# Fitting a nanobody to a Pectinatus UPF0102 protein

The site on the target, UPF0102 protein EDC37_107119 from Pectinatus, posed a mixed chemical problem. A helix displayed aromatic and aliphatic side chains among positive charges, while a neighboring strand offered backbone hydrogen bonds with acidic residues nearby. A binder had to cover the greasy surface without leaving polar groups buried and unpaired.

Target sequence: MKKRNIGRLGENIAADYLRDCGYQILAMNYTAKCGEIDIIAKHEDLIVFVEVKTRKNSLYGTAAQAVDYRKQKKIIRTAYLYITLQQYDVSYRFDVIEIYYNFFGQYKLNHIEGAFEV

Starting nanobody: QVQLQESGGGLVQPGGSLRLSCAASGFFTENDHLSWVRQAPGEGREWVSTILPLFDSTYYADSVEGRFTIARDNVKNTLYLLMDSLKSDDTAVYYCARRFVGRFRLSSLYWGQGTQVTVSS

A model of the two together, with the target as the first chain:
Amino acid sequence: MKKRNIGRLGENIAADYLRDCGYQILAMNYTAKCGEIDIIAKHEDLIVFVEVKTRKNSLYGTAAQAVDYRKQKKIIRTAYLYITLQQYDVSYRFDVIEIYYNFFGQYKLNHIEGAFEV
Amino acid sequence: QVQLQESGGGLVQPGGSLRLSCAASGFFTENDHLSWVRQAPGEGREWVSTILPLFDSTYYADSVEGRFTIARDNVKNTLYLLMDSLKSDDTAVYYCARRFVGRFRLSSLYWGQGTQVTVSS
Repeated sequence: MKKRNIGRLGENIAADYLRDCGYQILAMNYTAKCGEIDIIAKHEDLIVFVEVKTRKNSLYGTAAQAVDYRKQKKIIRTAYLYITLQQYDVSYRFDVIEIYYNFFGQYKLNHIEGAFEV
Repeated sequence: QVQLQESGGGLVQPGGSLRLSCAASGFFTENDHLSWVRQAPGEGREWVSTILPLFDSTYYADSVEGRFTIARDNVKNTLYLLMDSLKSDDTAVYYCARRFVGRFRLSSLYWGQGTQVTVSS
């Protein structure tokens, strides 16, 4: 499977997982001047900004490498712009979803809630 | 209770300039997201500009970028909108908005009462 296609497949898997957990998907591949966010989802009054990382041939359960500092800053700025004019009080959180593919195209998913903070 | 009061609006010819001010009753902190929003007659509110203090960054709607400048003065506790090259499409009531951003939570959105800007020949 091509690397580009694996990334898109991973984002779709993550979105389906979030829906199954009761999240409403608000946006996929949200882009602003200051950055982009793979998935924006909502559960009750919680808005969750999700970075999806696809890993091939990695051991399942390996702790996610931290989203690098520059990437975190871009995600946080983009999230803050997205939610600045919300008309109501919201809670927010930054998550990482890792998708681990094996050689046979099977996958495992690791959802890391609150993977980084402001 | 946070209070916001806009001033500086008025009647101006196309191509003219205005400076809007928004005075706050409390100190602005780096956790306060500050915005200008406008509403033209018969339309919904349109976002104009935002300061994100934590990142020392400013953002503008495409319709005003290059013509408007948002700024704040923490000593005077005042948010500004410097408007240049004004067009008739800029005619609206302009509101300042303040939202405190706590750890993990956006809270308390406060609006001023608005100031009228009219751009006409």

Residues are numbered sequentially along each chain, not by an antibody scheme. Initially, the binder's CDR1 and CDR2 loops met the helix around target Y80, and CDR3 ran along target V90 and Y92. All structures and binding effects here were computed, and none was tested experimentally.

## H33->L

The mutant carrying H33->L was predicted to come out ahead of the starting design. In CDR1, histidine had rested against target Y80 and hydrogen-bonded to target T84. Leucine kept the ring contact and gave up the bond, suggesting that a nonpolar side chain suited this spot better than a partly buried polar one. This became the working design.

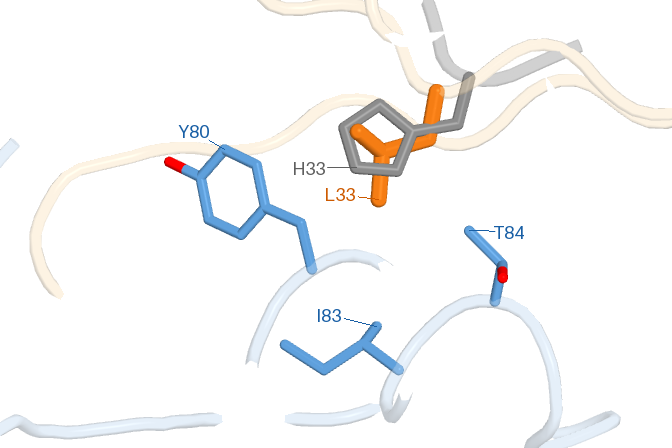
H33->L is shown with the old side chain in gray, the new one in orange and target Y80, I83 and T84 in blue. Only one of the repeated predictions is pictured each time, with dashes for its possible hydrogen bonds; the text follows the consensus of the predictions, so the two can differ.

## F55->W

The modeled effect of F55->W on binding was negative. This CDR2 phenylalanine had lain across target K73, I76, R77 and Y80. Tryptophan lost Y80, which binder P53 touched instead, so the larger ring may have fitted the helix awkwardly. F55 stayed.

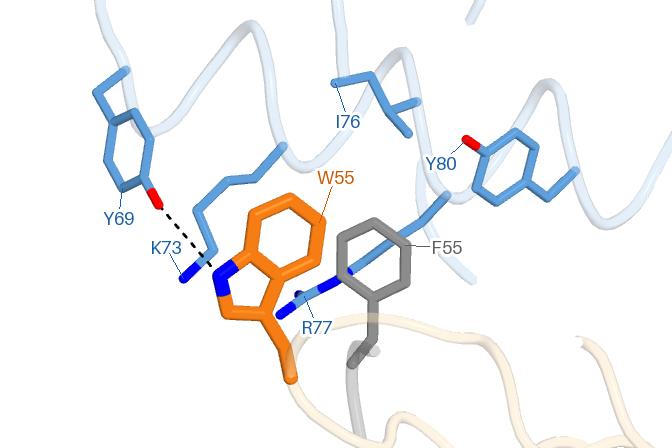
F55->W is shown with target Y69, K73, I76, R77 and Y80.

## F55->V

For F55->V, the computed verdict was a large loss. The mutant could not be placed reliably on the target, leaving its contacts unknown. Short, branched valine probably could not span the stretch of helix that phenylalanine had covered.

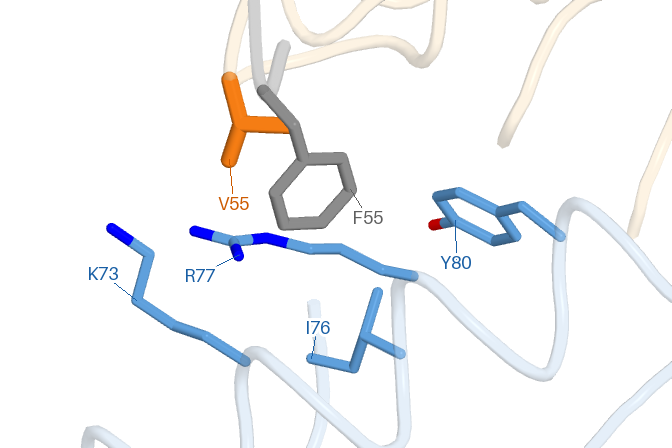
F55->V is shown beside target K73, I76, R77 and Y80.

## V101->W

With V101->W applied, predicted binding was sharply reduced. Valine in CDR3 had sat against target Y80, and the tryptophan mutant gave no dependable complex. A bulky double ring may have overcrowded a tyrosine already surrounded by binder side chains.

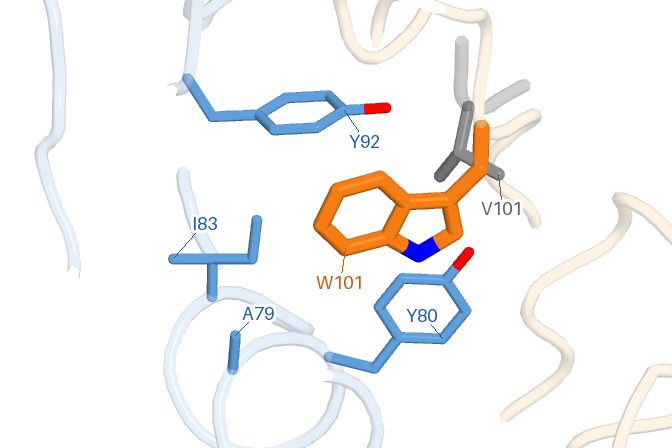
V101->W is shown near target A79, Y80, I83 and Y92.

## V101->I

V101->I yielded a binder expected to grip less firmly than the working design. Isoleucine still touched target Y80, but the loop's contacts shifted: binder R105 reached target D89 and S91, and the backbone bond to D89 passed from binder L109 to S108. Even one extra carbon seemed to disturb the fit, and valine was retained.

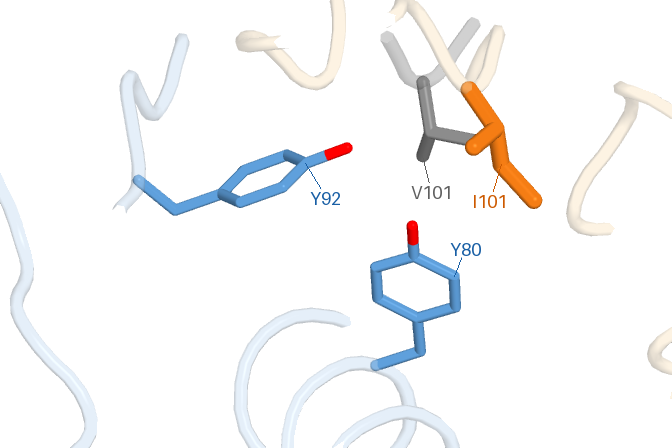
V101->I is shown with target Y80 and Y92.

## S107->R

As a result of S107->R, predicted affinity fell. Serine at this CDR3 position only grazed target D89, and arginine did the same, forming no salt bridge despite its opposite charge. The contacts did not explain the loss.

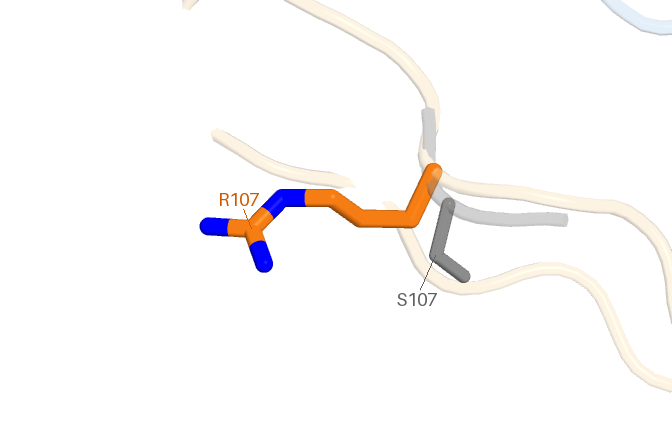
S107->R is shown with no target residue close enough to draw.

## Y59->M

If tested, Y59->M would be expected to fall behind the working design. The CDR2 tyrosine had touched target C34, R77 and L81, whereas methionine reached only L81. Contacts also changed elsewhere, with binder S57 gaining a hydrogen bond to target R77 and binder Y60 losing one to target K33. A broad ring probably covered this patch better than a flexible chain.

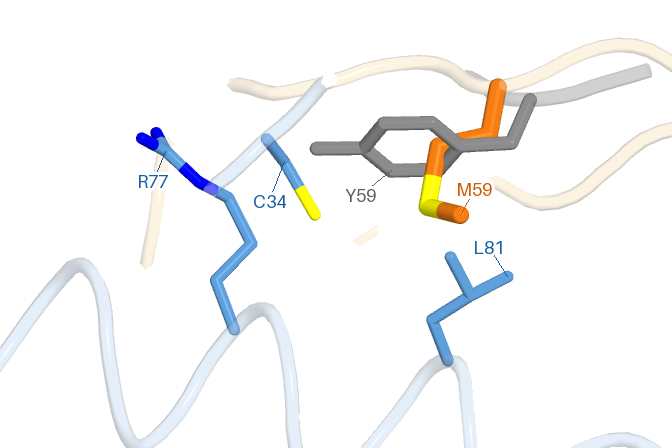
Y59->M is shown beside target C34, R77 and L81.

## S57->T

The computed effect of S57->T was strongly negative. Serine in CDR2 had only brushed target R77, and no trustworthy arrangement emerged for the mutant. Threonine's branching might have strained the loop, but so faint a contact could not account for the loss.

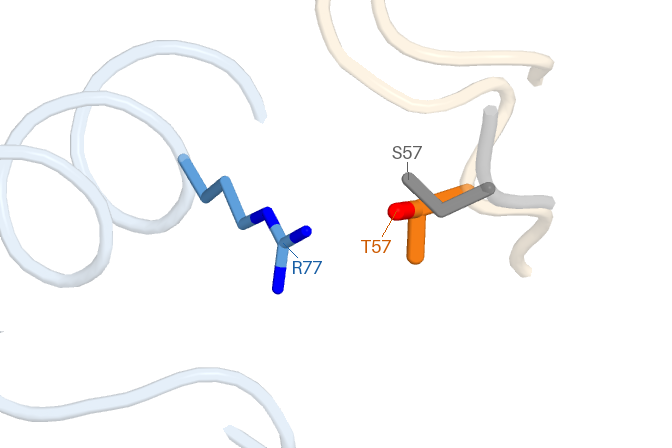
S57->T is shown next to target R77.

## R99->G + G102->W

The prediction for R99->G + G102->W was a heavy loss. In CDR3, R99 had leaned on target I83 and hydrogen-bonded to the backbone of target Q86 and Y88, while the backbone of G102 bonded to target Y92. The mutant had no credible binding geometry. Removing arginine's bonds or replacing a flexible glycine with a bulky residue could each have been responsible.

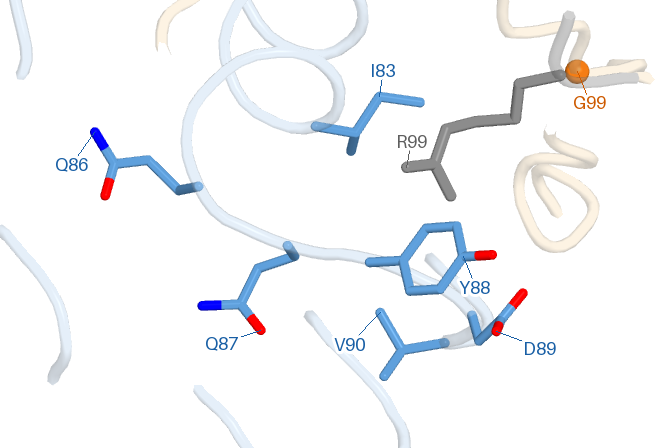
R99->G is shown with target I83, Q86, Q87, Y88, D89 and V90.

## R103->G

With R103->G in place, modeled binding was enhanced. The substitution removed a CDR3 salt bridge to target E117, and glycine made no lasting contact of its own. Binder G102 also lost its bond to target Y92, while binder L109 gained packing against target Y88. Exposed salt bridges are often worth little, and glycine's flexibility may have let the loop settle better. The working design now carried H33->L + R103->G.

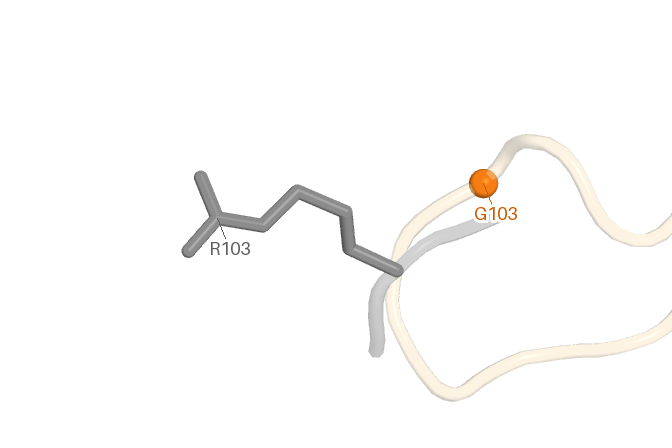
R103->G is shown with the old binder laid onto the new pose and no target residue near enough to draw.

## L33->M + F55->A

L33->M + F55->A produced a binder predicted to hold the target far less firmly. Binder L33 had covered target Y80 and T84, and binder F55 had spanned target K73, I76, R77 and Y80. No reliable complex remained to inspect. Loss of the ring was a plausible cause, given the earlier valine result, although methionine's share could not be separated.

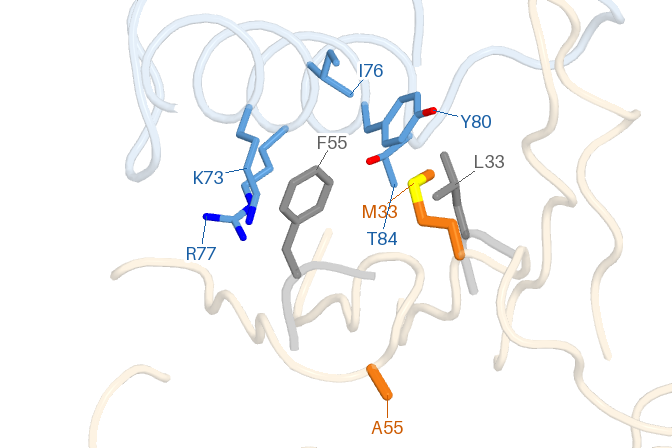
L33->M + F55->A is shown with target K73, I76, R77, Y80 and T84.

## L52->I + S57->D

After L52->I + S57->D, computed affinity was about unchanged. In CDR2, isoleucine preserved leucine's contact with target Y80, and aspartate turned a glancing contact with target R77 into packing and a salt bridge. However, binder F55 lost touch with Y80. Gain and loss may have canceled, and the pair was not carried forward.

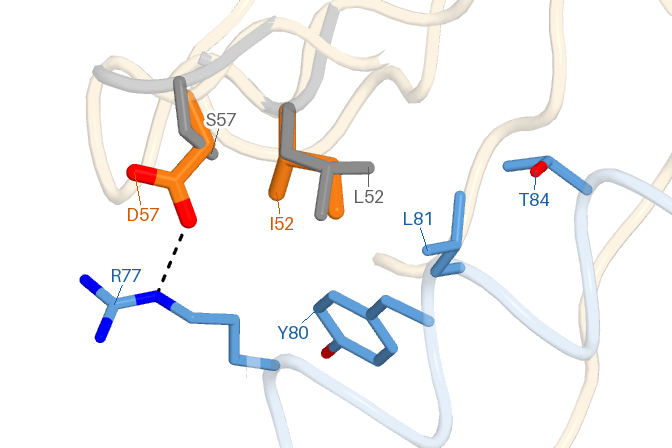
L52->I + S57->D is shown near target R77, Y80, L81 and T84.

## S107->W

The S107->W mutant was predicted to land far behind the working design. By this stage, binder S107 paired backbone to backbone with target V90 and made a further hydrogen bond to that backbone. Tryptophan kept the pairing and traded the other bond for packing on target I83, V90 and Y92. Binder G102 regained its bond to Y92, but framework R45 lost its bond to target Q87. The added nonpolar contact apparently could not repay the cost of accommodating so large a ring.

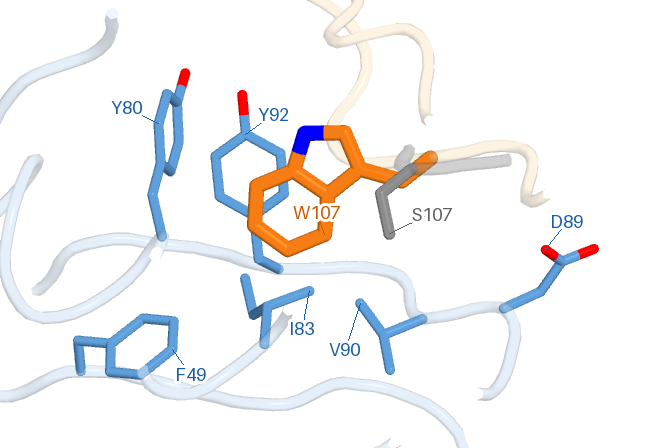
S107->W is shown among target F49, Y80, I83, D89, V90 and Y92.

## Y59->F + L106->R

The predicted effect of Y59->F + L106->R was positive. Phenylalanine shed the hydroxyl but kept tyrosine's contacts with target C34 and L81. In CDR3, arginine only skimmed target V90, S91 and Y92, as leucine had in the working design, and binder R105 came close to the like-charged target R93. These contacts offered no clear reason for the gain, and neither substitution could be credited alone. Both joined the working design.

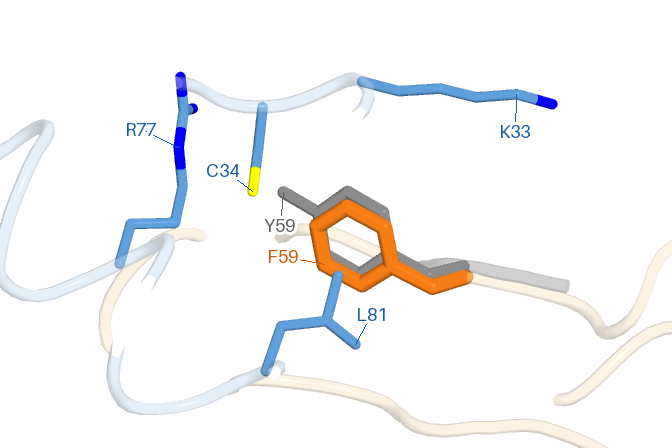
Y59->F is shown with target K33, C34, R77 and L81.

## R105->Q

For R105->Q, the modeled verdict was neutral. This CDR3 arginine had formed a salt bridge with target E117 while lying against the positive target R93. Glutamine removed both attraction and repulsion, which may have balanced out. It kept the R93 packing and the backbone pairing with target Y92, and also rested against that tyrosine. The working design kept arginine.

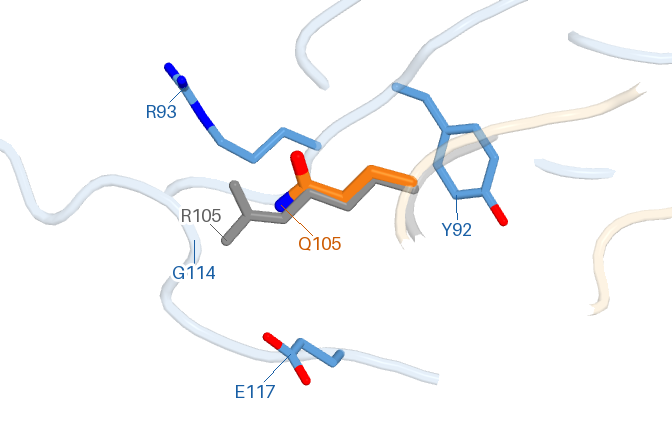
R105->Q is shown beside target Y92, R93, G114 and E117.

## L109->Y

With L109->Y applied, binding was expected to weaken. Like leucine, tyrosine at this CDR3 position lay against target Q87 and Y88 and bonded through its backbone to target D89. However, the binder's framework W111 lost contact with Q87, suggesting that the larger ring interfered with a neighbor. Leucine stayed.

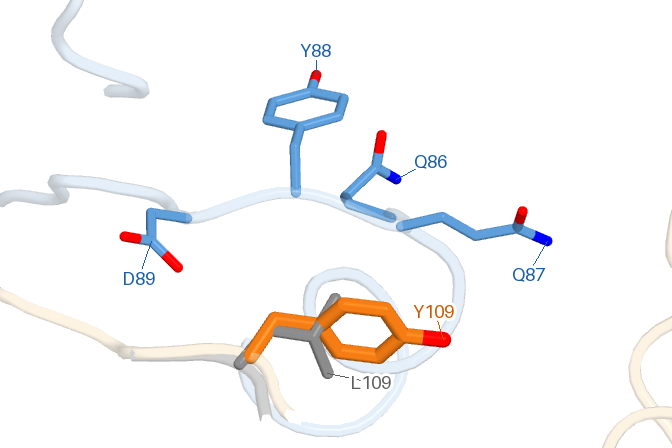
L109->Y is shown with target Q86, Q87, Y88 and D89.

## F55->W in the updated working design

This time, F55->W gave a binder predicted to grip about as firmly as the working design. Tryptophan kept target I76, R77 and Y80 and lost K73. The earlier tryptophan mutant had lost Y80 instead, so keeping that aromatic partner may explain the milder result. The substitution was not adopted.

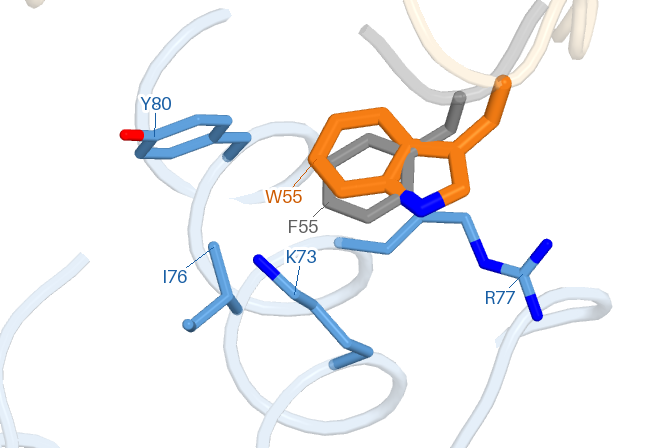
F55->W is shown beside target K73, I76, R77 and Y80.

## S107->G

As a result of S107->G, modeled affinity was essentially neither gained nor lost. Glycine gave up serine's additional hydrogen bond but preserved the backbone pairing with target V90. The hydroxyl therefore seemed dispensable, which pointed to bulk as tryptophan's likelier problem here. Serine was retained.

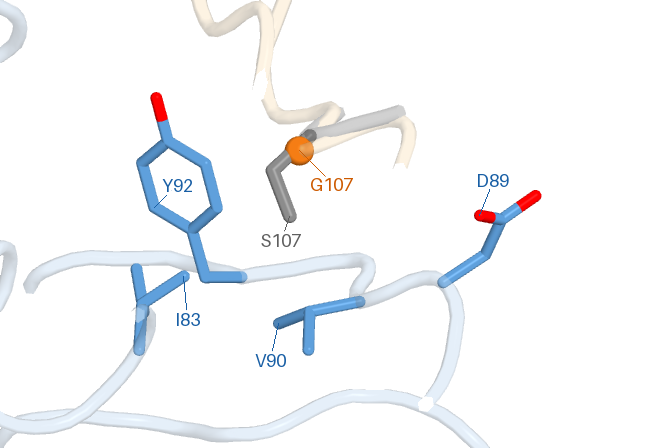
S107->G is shown with target I83, D89, V90 and Y92.

## The resulting design

The best design carried H33->L + Y59->F + R103->G + L106->R and was predicted to bind far better than the starting nanobody.

Final sequence: QVQLQESGGGLVQPGGSLRLSCAASGFFTENDLLSWVRQAPGEGREWVSTILPLFDSTFYADSVEGRFTIARDNVKNTLYLLMDSLKSDDTAVYYCARRFVGGFRRSSLYWGQGTQVTVSS

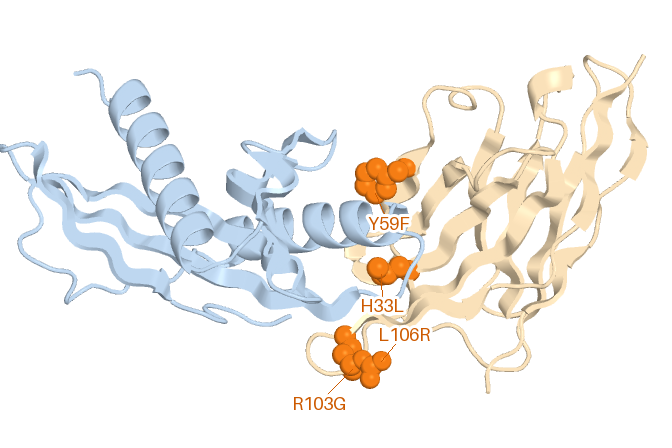
The whole final complex is shown with the target in pale blue, the binder in pale orange and the side chains that differ from the start as orange spheres.

## What the predictions favored

On the helix, the predictions favored closely fitted nonpolar side chains. Binder L33, L52, F55 and V101 surrounded target Y80, binder F59 covered target C34 and L81, and framework W47 met target L85. Binder positions 55 and 59 did best with aromatic rings, position 33 with leucine rather than histidine, and position 101 with compact valine.

Along the strand and adjoining loop, the modeled interface relied on backbone hydrogen bonds, from binder R105, S107 and L109 to target Y92, V90 and D89, respectively. Binder R99 also bonded to the target backbone, and elsewhere binder E65 paired with target K33. Within CDR3, the predictions preferred glycine at 103 and leucine at 109, and accepted arginine or glutamine at 105 and serine or glycine at 107. Arginine at 106 was supported only in combination with F59.

The substitutions to avoid in the binder were shrinking 55, enlarging 101, 107 or 109, placing threonine at 57 or methionine at 59, and combining R99->G + G102->W. Added bulk or an extra salt bridge did not ensure better predicted binding, and designs generally fared best when packing around target Y80 and backbone pairing along the strand were both preserved.